# Designing a minibinder against a HigB family toxin

The target is a type II toxin-antitoxin system HigB family toxin from a Poribacteria bacterium.

Target sequence: MRIDRENELAKFAERHPNTRASLNHWAQLMREGSFKSIIELREAFGRVAPVKVRPKRFNRDSITLTVFNISGNDARLIAVVHYAKQVVIIDQVLTHDEYDTGNWRK

Starting binder sequence: NSLDGLSLLDVPFLAADILDEIEKNAKNPEEIVSKIREKLRYFKERARRSSGKERRKYALLYEVFQVFLEEYEKKAARRRQ

Co-folded model of the target and the binder:
Amino acid sequence: MRIDRENELAKFAERHPNTRASLNHWAQLMREGSFKSIIELREAFGRVAPVKVRPKRFNRDSITLTVFNISGNDARLIAVVHYAKQVVIIDQVLTHDEYDTGNWRK
Amino acid sequence: NSLDGLSLLDVPFLAADILDEIEKNAKNPEEIVSKIREKLRYFKERARRSSGKERRKYALLYEVFQVFLEEYEKKAARRRQ
């Protein structure tokens, strides 16, 4: 799949160097693979979960974010996955504490 | 108990673990869908009987399992074409 906003991985890894190898591995698997659903993502990446979010403003339709657990609990990678287009858009990479605030859902 | 100590936003990963168990123990794809539907009924009922943080956790389990159901139903439809 093609990765959009991939520089977010390097930015996070600069602040959290212990996550660099796991983030690079994630990017390699994502580039080399062709995933048709979250079922296939879970087979390849292990701990992956969908989260529906409902924008509060103009768009009432829910969107599904895909959250990857990276490097044990050291990072959460939040992405929008377009299976038909084979594109992954990285929304944010967060620490577990940042993830728990829930601000990424807004 | 089972949800105590778990942060609300780690609940989706619990849902993924529950689905892993269903997939490992199911004999065929129809049983997977049936077990997902059983979990959906359970989570909905537990959310209705709960309040506060517990209610929100069961509501989130329900939402995640709806996504899992949708994907398995799409997979089943593709196999018929």
């Amino acid at each position: 799949m093609r990765i959009d906003r991939e520089n977010e991985l390097a930015k996070f890894a600069e602040r959290h160097p212990n996550t660099r190898a796991s983030l690079n591995h994630w990017a390699q698997l994502m580039r080399e693979g062709s995933f048709k659903s979250i079922i296939e993502l879970r087979e390849a990446f292990g701990r992956v979960a969908p989260v529906k979010v409902r924008p509060k403003r103009f768009n009432r339709d829910s969107i599904t974010l895909t959250v990857f657990n990276i490097s044990g609990n050291d990072a959460r990678l939040i992405a929008v996955v377009h299976y038909a287009k084979q594109v992954v858009i990285i929304d944010q990479v967060l620490t577990h504490d940042e993830y728990d605030t829930g601000n990424w859902r807004k | 108990n089972s949800l105590d100590g778990l942060s609300l936003l780690d609940v989706p990963f619990l849902a993924a673990d529950i689905l892993d168990e269903i997939e490992k123990n199911a004999k065929n794809p129809e049983e997977i869908v049936s077990k997902i539907r059983e979990k959906l009924r359970y989570f909905k009922e537990r959310a209705r009987r709960s309040s506060g943080k517990e209610r929100r956790k069961y509501a989130l389990l329900y939402e995640v399992f709806q996504v899992f159901l949708e994907e398995y139903e799409k997979k089943a439809a593709r196999r018929r074409q």

Every structure and every effect on binding described here is computed, not measured.

## Step 1: Binder positions 9 and 59

Do Leu9→Asn and Ala59→Gln leave predicted binding intact? Yes, and they improve it greatly.

Leu9, in the binder's first helix, lies against the target's Tyr99, Asp100, Trp104 and Arg105. Asparagine gives up some of that coverage but keeps the contact and backbone hydrogen bond with Tyr99, and adds a hydrogen bond to the backbone of Asp100. A small amide plausibly suits this partly polar patch. Position 59, in the third helix, has no steady target contact either way, though neither mutation is tested alone. This variant becomes the incumbent, the best design so far.

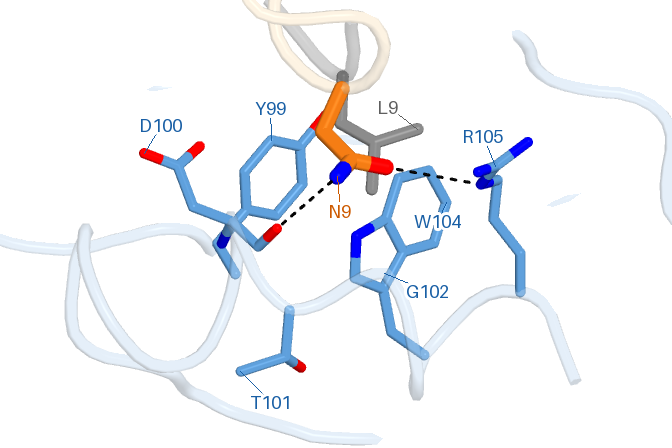
Leu9→Asn beside target Tyr99, Asp100, Trp104 and Arg105, with the old side chain gray, the new one orange and target residues blue. These views use one predicted model apiece and draw its polar contacts as dashes; some don't hold up in repeat predictions, and the text doesn't count them.

## Step 2: Binder positions 13 and 68

Phe13→Leu with Phe68→Gln: good idea or bad idea? Bad idea; predicted binding drops.

Phe13, in the first helix, rests among the target's Arg47, Val67, Phe68, Asn69, Arg76 and Tyr99. The smaller leucine picks up target Val48 but loses Val67, Phe68 and Tyr99. On the third helix, the binder's own Phe68 touches target Ile38, Arg42 and Pro50; glutamine still reaches all three, now hydrogen bonding to Arg42. That bond may be poor compensation for two lost aromatic rings. The incumbent stays.

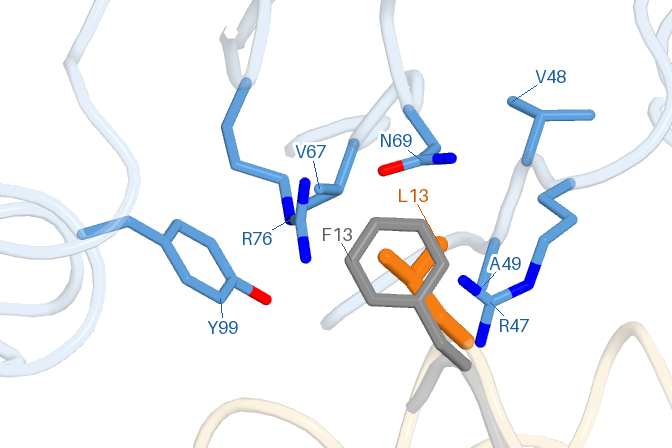
Phe13→Leu among target Arg47, Val48, Val67, Asn69, Arg76 and Tyr99.

## Step 3: Binder positions 10 and 20

Is this binder improved by Asp10→Glu and Asp20→Thr? It appears so, according to the prediction.

Both sit in the first helix. Glutamate, one carbon longer, keeps the salt bridge to target Arg76 and adds a hydrogen bond to His96, although it remains near the like-charged Asp100. Asp20 only grazes target Arg42 in the incumbent, whereas threonine hydrogen bonds to it. Binder Ser7 also gains a hydrogen bond to target Asp100. Better-placed polar groups could explain the gain, and both mutations are carried forward.

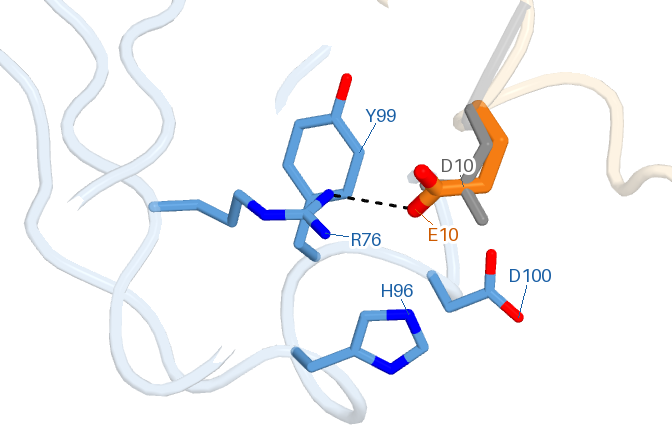
Asp10→Glu near target Arg76, His96, Tyr99 and Asp100.

## Step 4: Binder positions 19 and 63

Do Leu19→Ile and Glu63→Asp leave predicted binding unchanged? No, it goes down.

Leu19, in the first helix, lies along target Arg42, whose long side chain offers a nonpolar surface. Isoleucine branches closer to the backbone and hardly reaches it. Position 63, in the third helix, only brushes target Lys52 with either acid. The lost leucine contact is the likelier cause, though binder Phe13 also shifts among its neighbors. Neither mutation is kept.

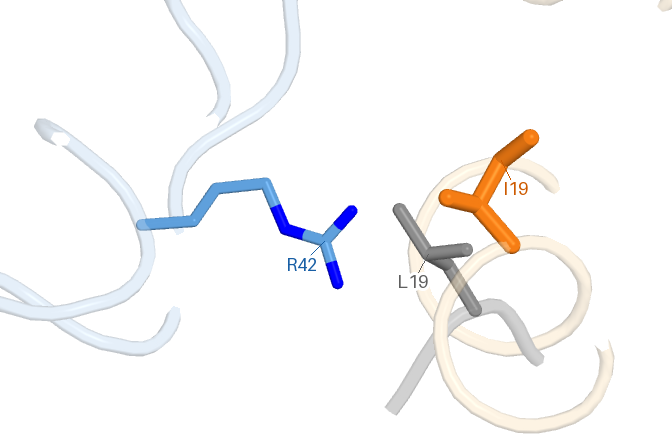
Leu19→Ile beside target Arg42.

## Step 5: Binder positions 15 and 26

True or false: compared with the incumbent, Ala15→Gly and Ala26→Ser change predicted binding very little. True.

Position 15 is in the first helix and position 26 in a loop, and neither makes steady contact with the target before or after. Glycine can destabilize a helix, but no cost is evident here. Even the loss of the bond from binder Ser7 to target Asp100 is tolerated. The incumbent stays.

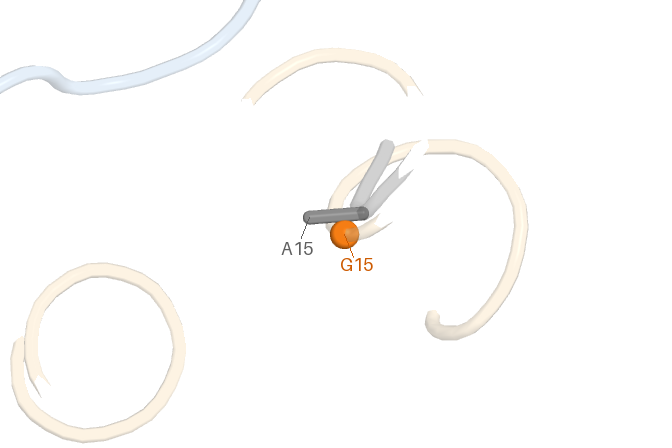
Ala15→Gly, with no target residue close enough to be drawn.

## Step 6: Binder positions 64, 67 and 71

Do Val64→Arg, Val67→Trp and Glu71→Tyr leave binding intact? No, they are predicted to impair it severely.

In the incumbent's third helix, both valines sit against target Pro50, and Glu71 touches Ile38 and Ile39. The variant has no reliable modelled placement on the target, so its contacts cannot be read. Three larger side chains, one positively charged, may crowd a face where compact nonpolar groups fit well. The variant is dropped.

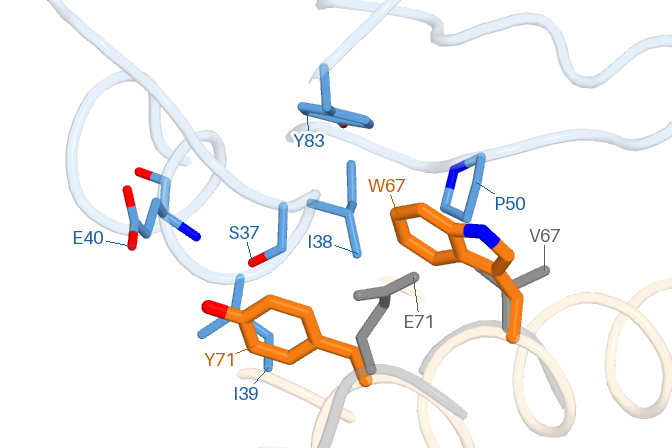
Glu71→Tyr and Val67→Trp laid onto the earlier design's pose, near target Ile38, Ile39 and Pro50.

## Step 7: Binder positions 23 and 68

Is Glu23→Gln with Phe68→Gln a good idea or a bad one? A bad one; computed affinity falls sharply.

Glu23, in the first helix, forms a salt bridge with target Arg42. Neutral glutamine cannot, and only skims Ile39, Arg42 and Glu43. Gln68 again hydrogen bonds to Arg42, but this time loses the ring's contacts with target Ile38 and Pro50. Binder Ala16 also loses its backbone hydrogen bond to Arg42. Both the missing charge and the missing ring probably contribute, and the incumbent stands.

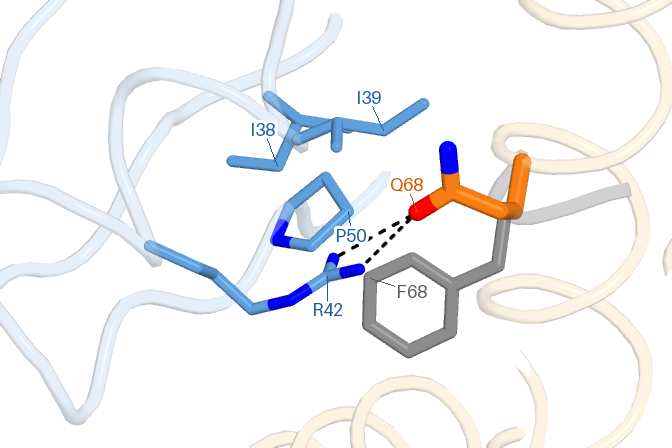
Phe68→Gln near target Ile38, Ile39, Arg42 and Pro50.

## Step 8: Binder positions 10 and 13

Is the binder improved by Glu10→Asp and Phe13→Trp? It appears not; predicted binding worsens greatly.

Asp10 loses the salt bridge to target Arg76 and the hydrogen bond to His96, yet stays near the repelling Asp100. Tryptophan touches the same target residues as phenylalanine. Since aspartate reaches Arg76 in earlier designs, its length cannot be the whole explanation. Perhaps the larger ring, which also touches Arg76, disturbs the pairing. Both mutations are discarded.

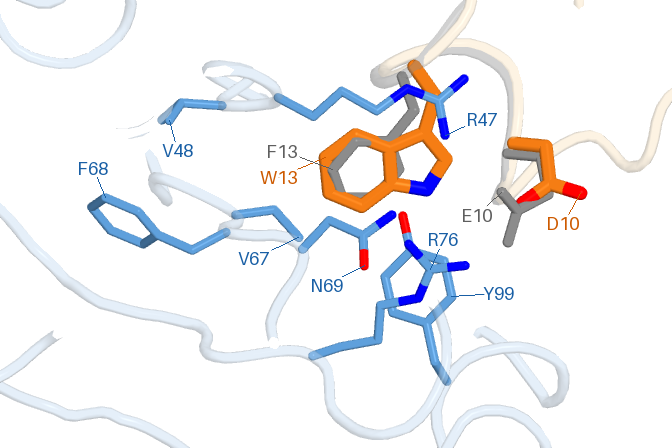
Phe13→Trp and Glu10→Asp near target Arg47, Val67, Asn69, Arg76 and Tyr99.

## Step 9: Binder positions 68 and 71

Do Phe68→Tyr and Glu71→Asp leave binding unchanged? No, the prediction has it going down.

Tyrosine keeps the ring's contacts with target Ile38, Arg42 and Pro50 and adds a hydrogen bond to the backbone of Val48. Asp71 retains target Ile39 and trades Ile38 for Ser37, while binder Lys75 gains a salt bridge to target Glu43. These contacts do not explain the decline, though burying a hydroxyl or drawing a charge closer to nonpolar surface can carry a cost. The incumbent remains.

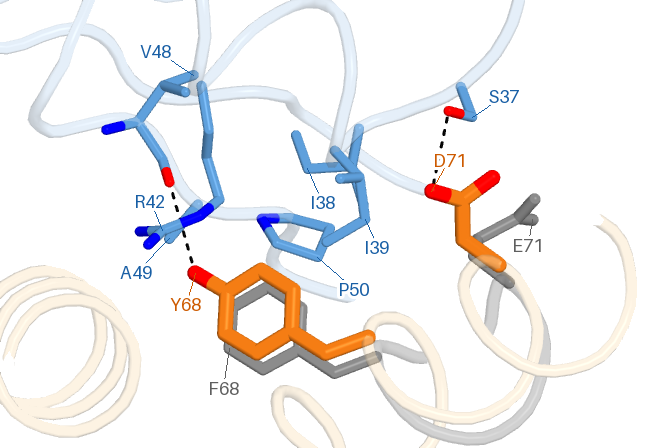
Phe68→Tyr and Glu71→Asp near target Ser37, Ile38, Ile39, Arg42, Val48 and Pro50.

## Step 10: Binder positions 8 and 17

True or false: Leu8→Phe and Asp17→Glu make little difference to modelled binding. True.

Both are in the first helix. Phenylalanine settles against target Arg105, which leucine only grazes, but brings no evident benefit. Either acid at position 17 forms a salt bridge with Arg47, in a target loop, suggesting that charge matters more than length there. Neither mutation is adopted.

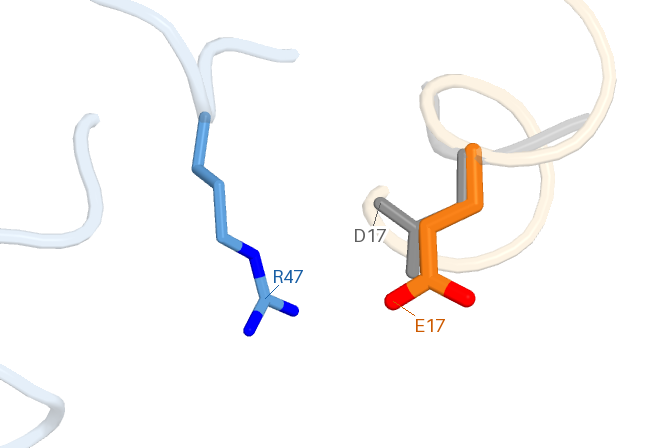
Asp17→Glu beside target Arg47.

## Step 11: Binder positions 19 and 72

Do Leu19→Ser and Tyr72→Lys leave predicted binding intact? No, they weaken it greatly.

The short, polar serine loses leucine's contact with target Arg42. In the third helix, Tyr72 covers target Ile39, which lysine scarcely meets. Two nonpolar contacts with the same target helix thus fade together. This fits the suspicion about Leu19 from step 4, although the blame cannot be divided. The incumbent stays.

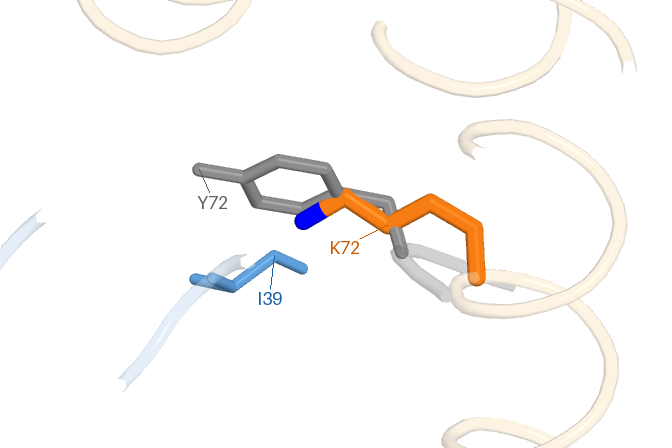
Tyr72→Lys beside target Ile39.

## Step 12: Binder positions 12, 23 and 67

Pro12→Ile, Glu23→Arg and Val67→Trp: good idea or bad idea? Bad idea; expected binding falls steeply.

No trustworthy pose emerges. In the incumbent, Pro12 of the first helix touches target Val51, Glu23 pairs with Arg42, and binder Val67 meets Pro50. Arginine at 23 would put one positive charge beside another. Trp67 also appears in step 6, which makes its bulk suspect without proving it responsible. Nothing is carried forward.

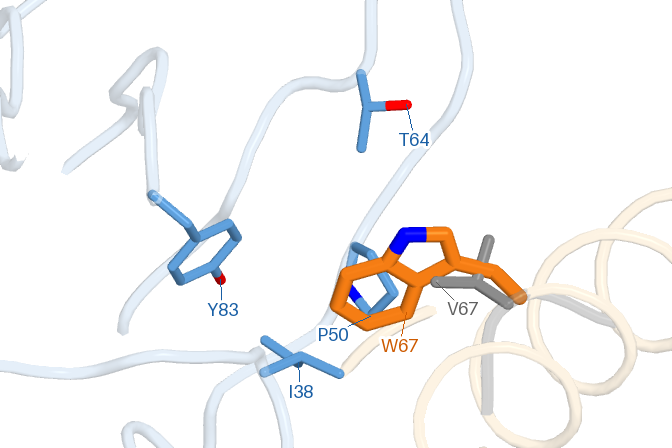
Val67→Trp laid onto the earlier design's pose, near target Ile38, Pro50, Thr64 and Tyr83.

## Step 13: Binder positions 5 and 9

Do Gly5→Asn and Asn9→Gln improve this binder? It appears not; predicted binding hardly moves.

Position 5, in a loop, has no steady target contact with either residue. Gln9 keeps the backbone hydrogen bond to target Tyr99 and the contacts with Tyr99 and Asp100. It adds a contact with Gly102 but loses the hydrogen bond to Asp100's backbone. Either amide seems acceptable, so that particular bond may not be what drives the gain in step 1. The incumbent is retained.

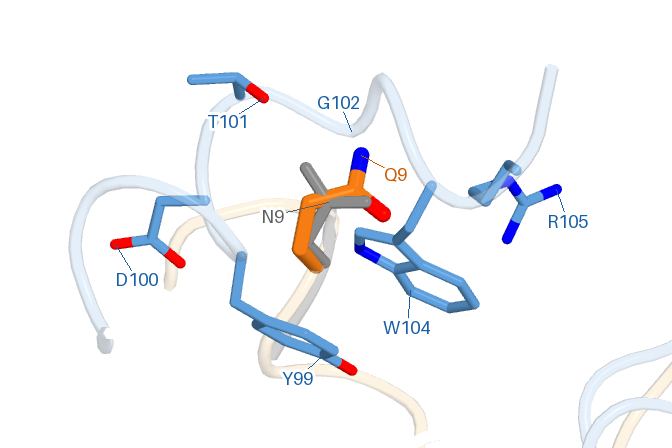
Asn9→Gln near target Tyr99, Asp100, Gly102 and Arg105.

## Step 14: Binder positions 5, 63 and 76

Do Gly5→Asn, Glu63→Asp and Ala76→Leu leave computed binding unchanged? Yes, essentially unchanged.

Neither position 5 nor position 76, in the third helix, engages the target. Shortening Glu63 removes only a marginal contact with target Lys52. Because Asp63 is tolerated here, Leu19→Ile looks more likely to be behind the decline in step 4. The incumbent stays.

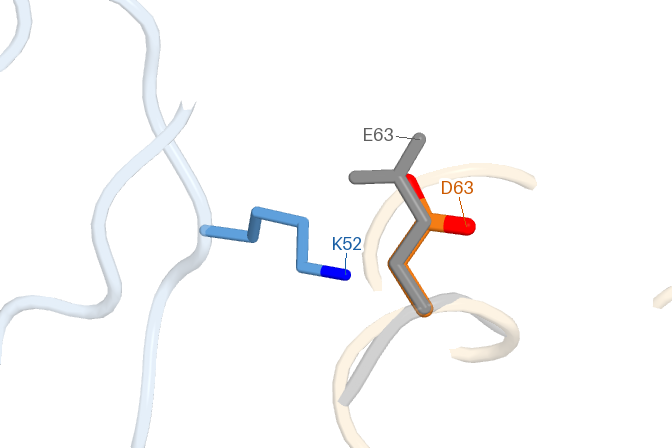
Glu63→Asp near target Lys52.

## Step 15: Binder positions 33, 60 and 71

True or false: against the incumbent, Val33→Ile, Leu60→Val and Glu71→Ala change predicted binding very little. False; it improves.

Position 33, in the second helix, makes no steady target contact, and Val60, in the third, gives up leucine's faint touch on target Val51. Ala71 loses target Ile38 but keeps Ile39, and removes a charge from beside these nonpolar side chains. Binder Glu63 now rests against target Lys52. Removing the charge is a plausible explanation, but the other two mutations could help by adjusting how the binder's helices fit together. All three enter the new incumbent.

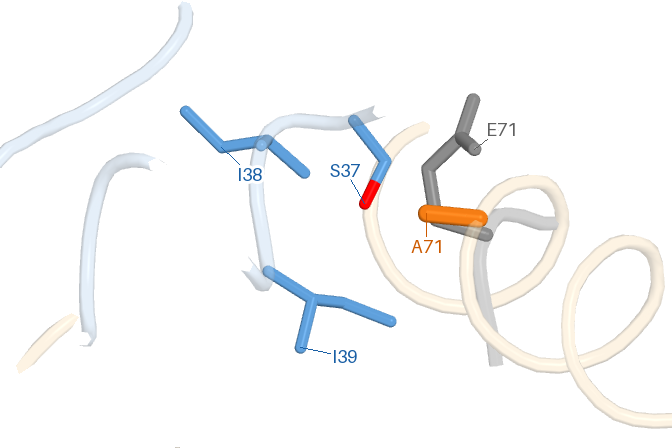
Glu71→Ala near target Ser37, Ile38 and Ile39.

## Step 16: Binder positions 49, 66 and 79

Do Arg49→Ala, Gln66→Glu and Arg79→Leu leave predicted binding intact? Yes, essentially untouched.

Position 49 lies in the second helix and the others in the third, and none holds a contact with the target before or after. The binder becomes more negative, but charge away from the interface seems to matter little here. The incumbent stands.

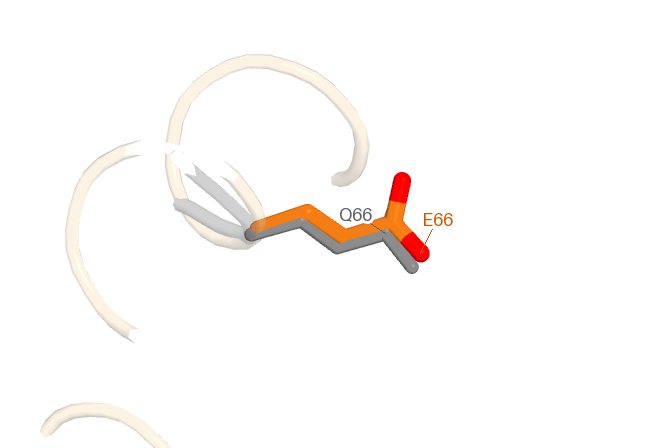
Gln66→Glu, with no target residue near enough to be drawn.

## Step 17: Binder positions 13, 23 and 72

Are Phe13→Leu, Glu23→Arg and Tyr72→Pro a good idea or a bad one? A bad one; predicted binding drops dramatically.

The complex cannot be modelled with confidence, so only the old contacts can guide us. Leucine shrinks the side chain lying between target Arg47, Val67 and Arg76. Arginine reverses the charge facing target Arg42. Proline removes the ring covering target Ile39 and may break the third helix. Any of these could contribute, and the variant is dropped.

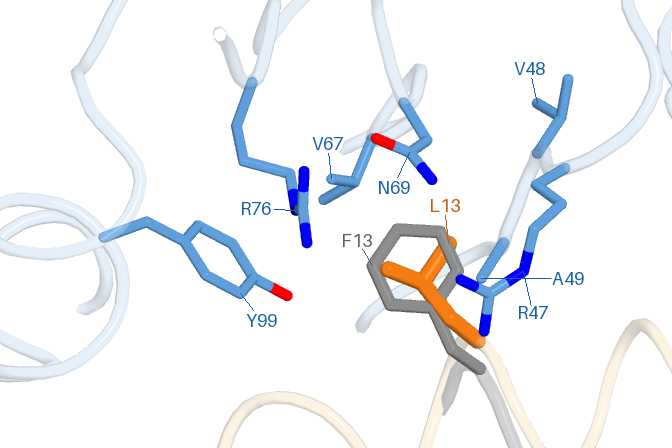
Phe13→Leu among target Arg47, Val48, Ala49, Val67, Asn69 and Arg76.

## What this target wants from a binder

The best design overall comes from step 15. It carries Leu9→Asn, Asp10→Glu, Asp20→Thr, Val33→Ile, Ala59→Gln, Leu60→Val and Glu71→Ala. Its interface is confidently modelled, and it is predicted to bind far better than the starting design.

Final binder sequence: NSLDGLSLNEVPFLAADILTEIEKNAKNPEEIISKIREKLRYFKERARRSSGKERRKYQVLYEVFQVFLEAYEKKAARRRQ

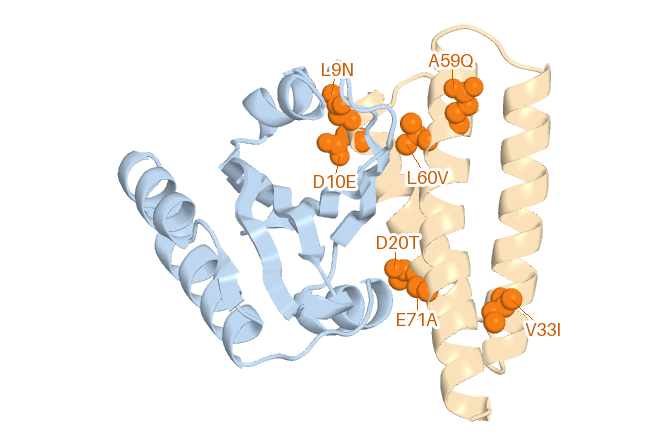
The whole final complex, with the target pale blue, the binder pale orange and side chains that differ from the start as orange spheres.

On the binder's first helix, the predictions favor acids facing the target's arginines: Glu10 for Arg76, Asp or Glu at 17 for Arg47, and Glu23 for Arg42. Target Arg42 also receives a backbone hydrogen bond from Ala16, a hydrogen bond from Thr20 and nonpolar contact from Leu19. Phenylalanine is favored at 13, between target Arg47, Val67, Asn69 and Arg76, and an amide at 9, beside target Tyr99.

On the third helix, they favor a nonpolar face: compact valines at 64 and 67 against target Pro50, Phe68 against Ile38 and Pro50, and Ala71 and Tyr72 against Ile39.

The predictions disfavor variants that neutralize or reverse Glu23, crowd the contact with target Pro50, or replace Phe13, Leu19, Phe68 or Tyr72 of the binder, even when new hydrogen bonds appear. Since every step changes several residues, these preferences are inferences from combinations of mutations.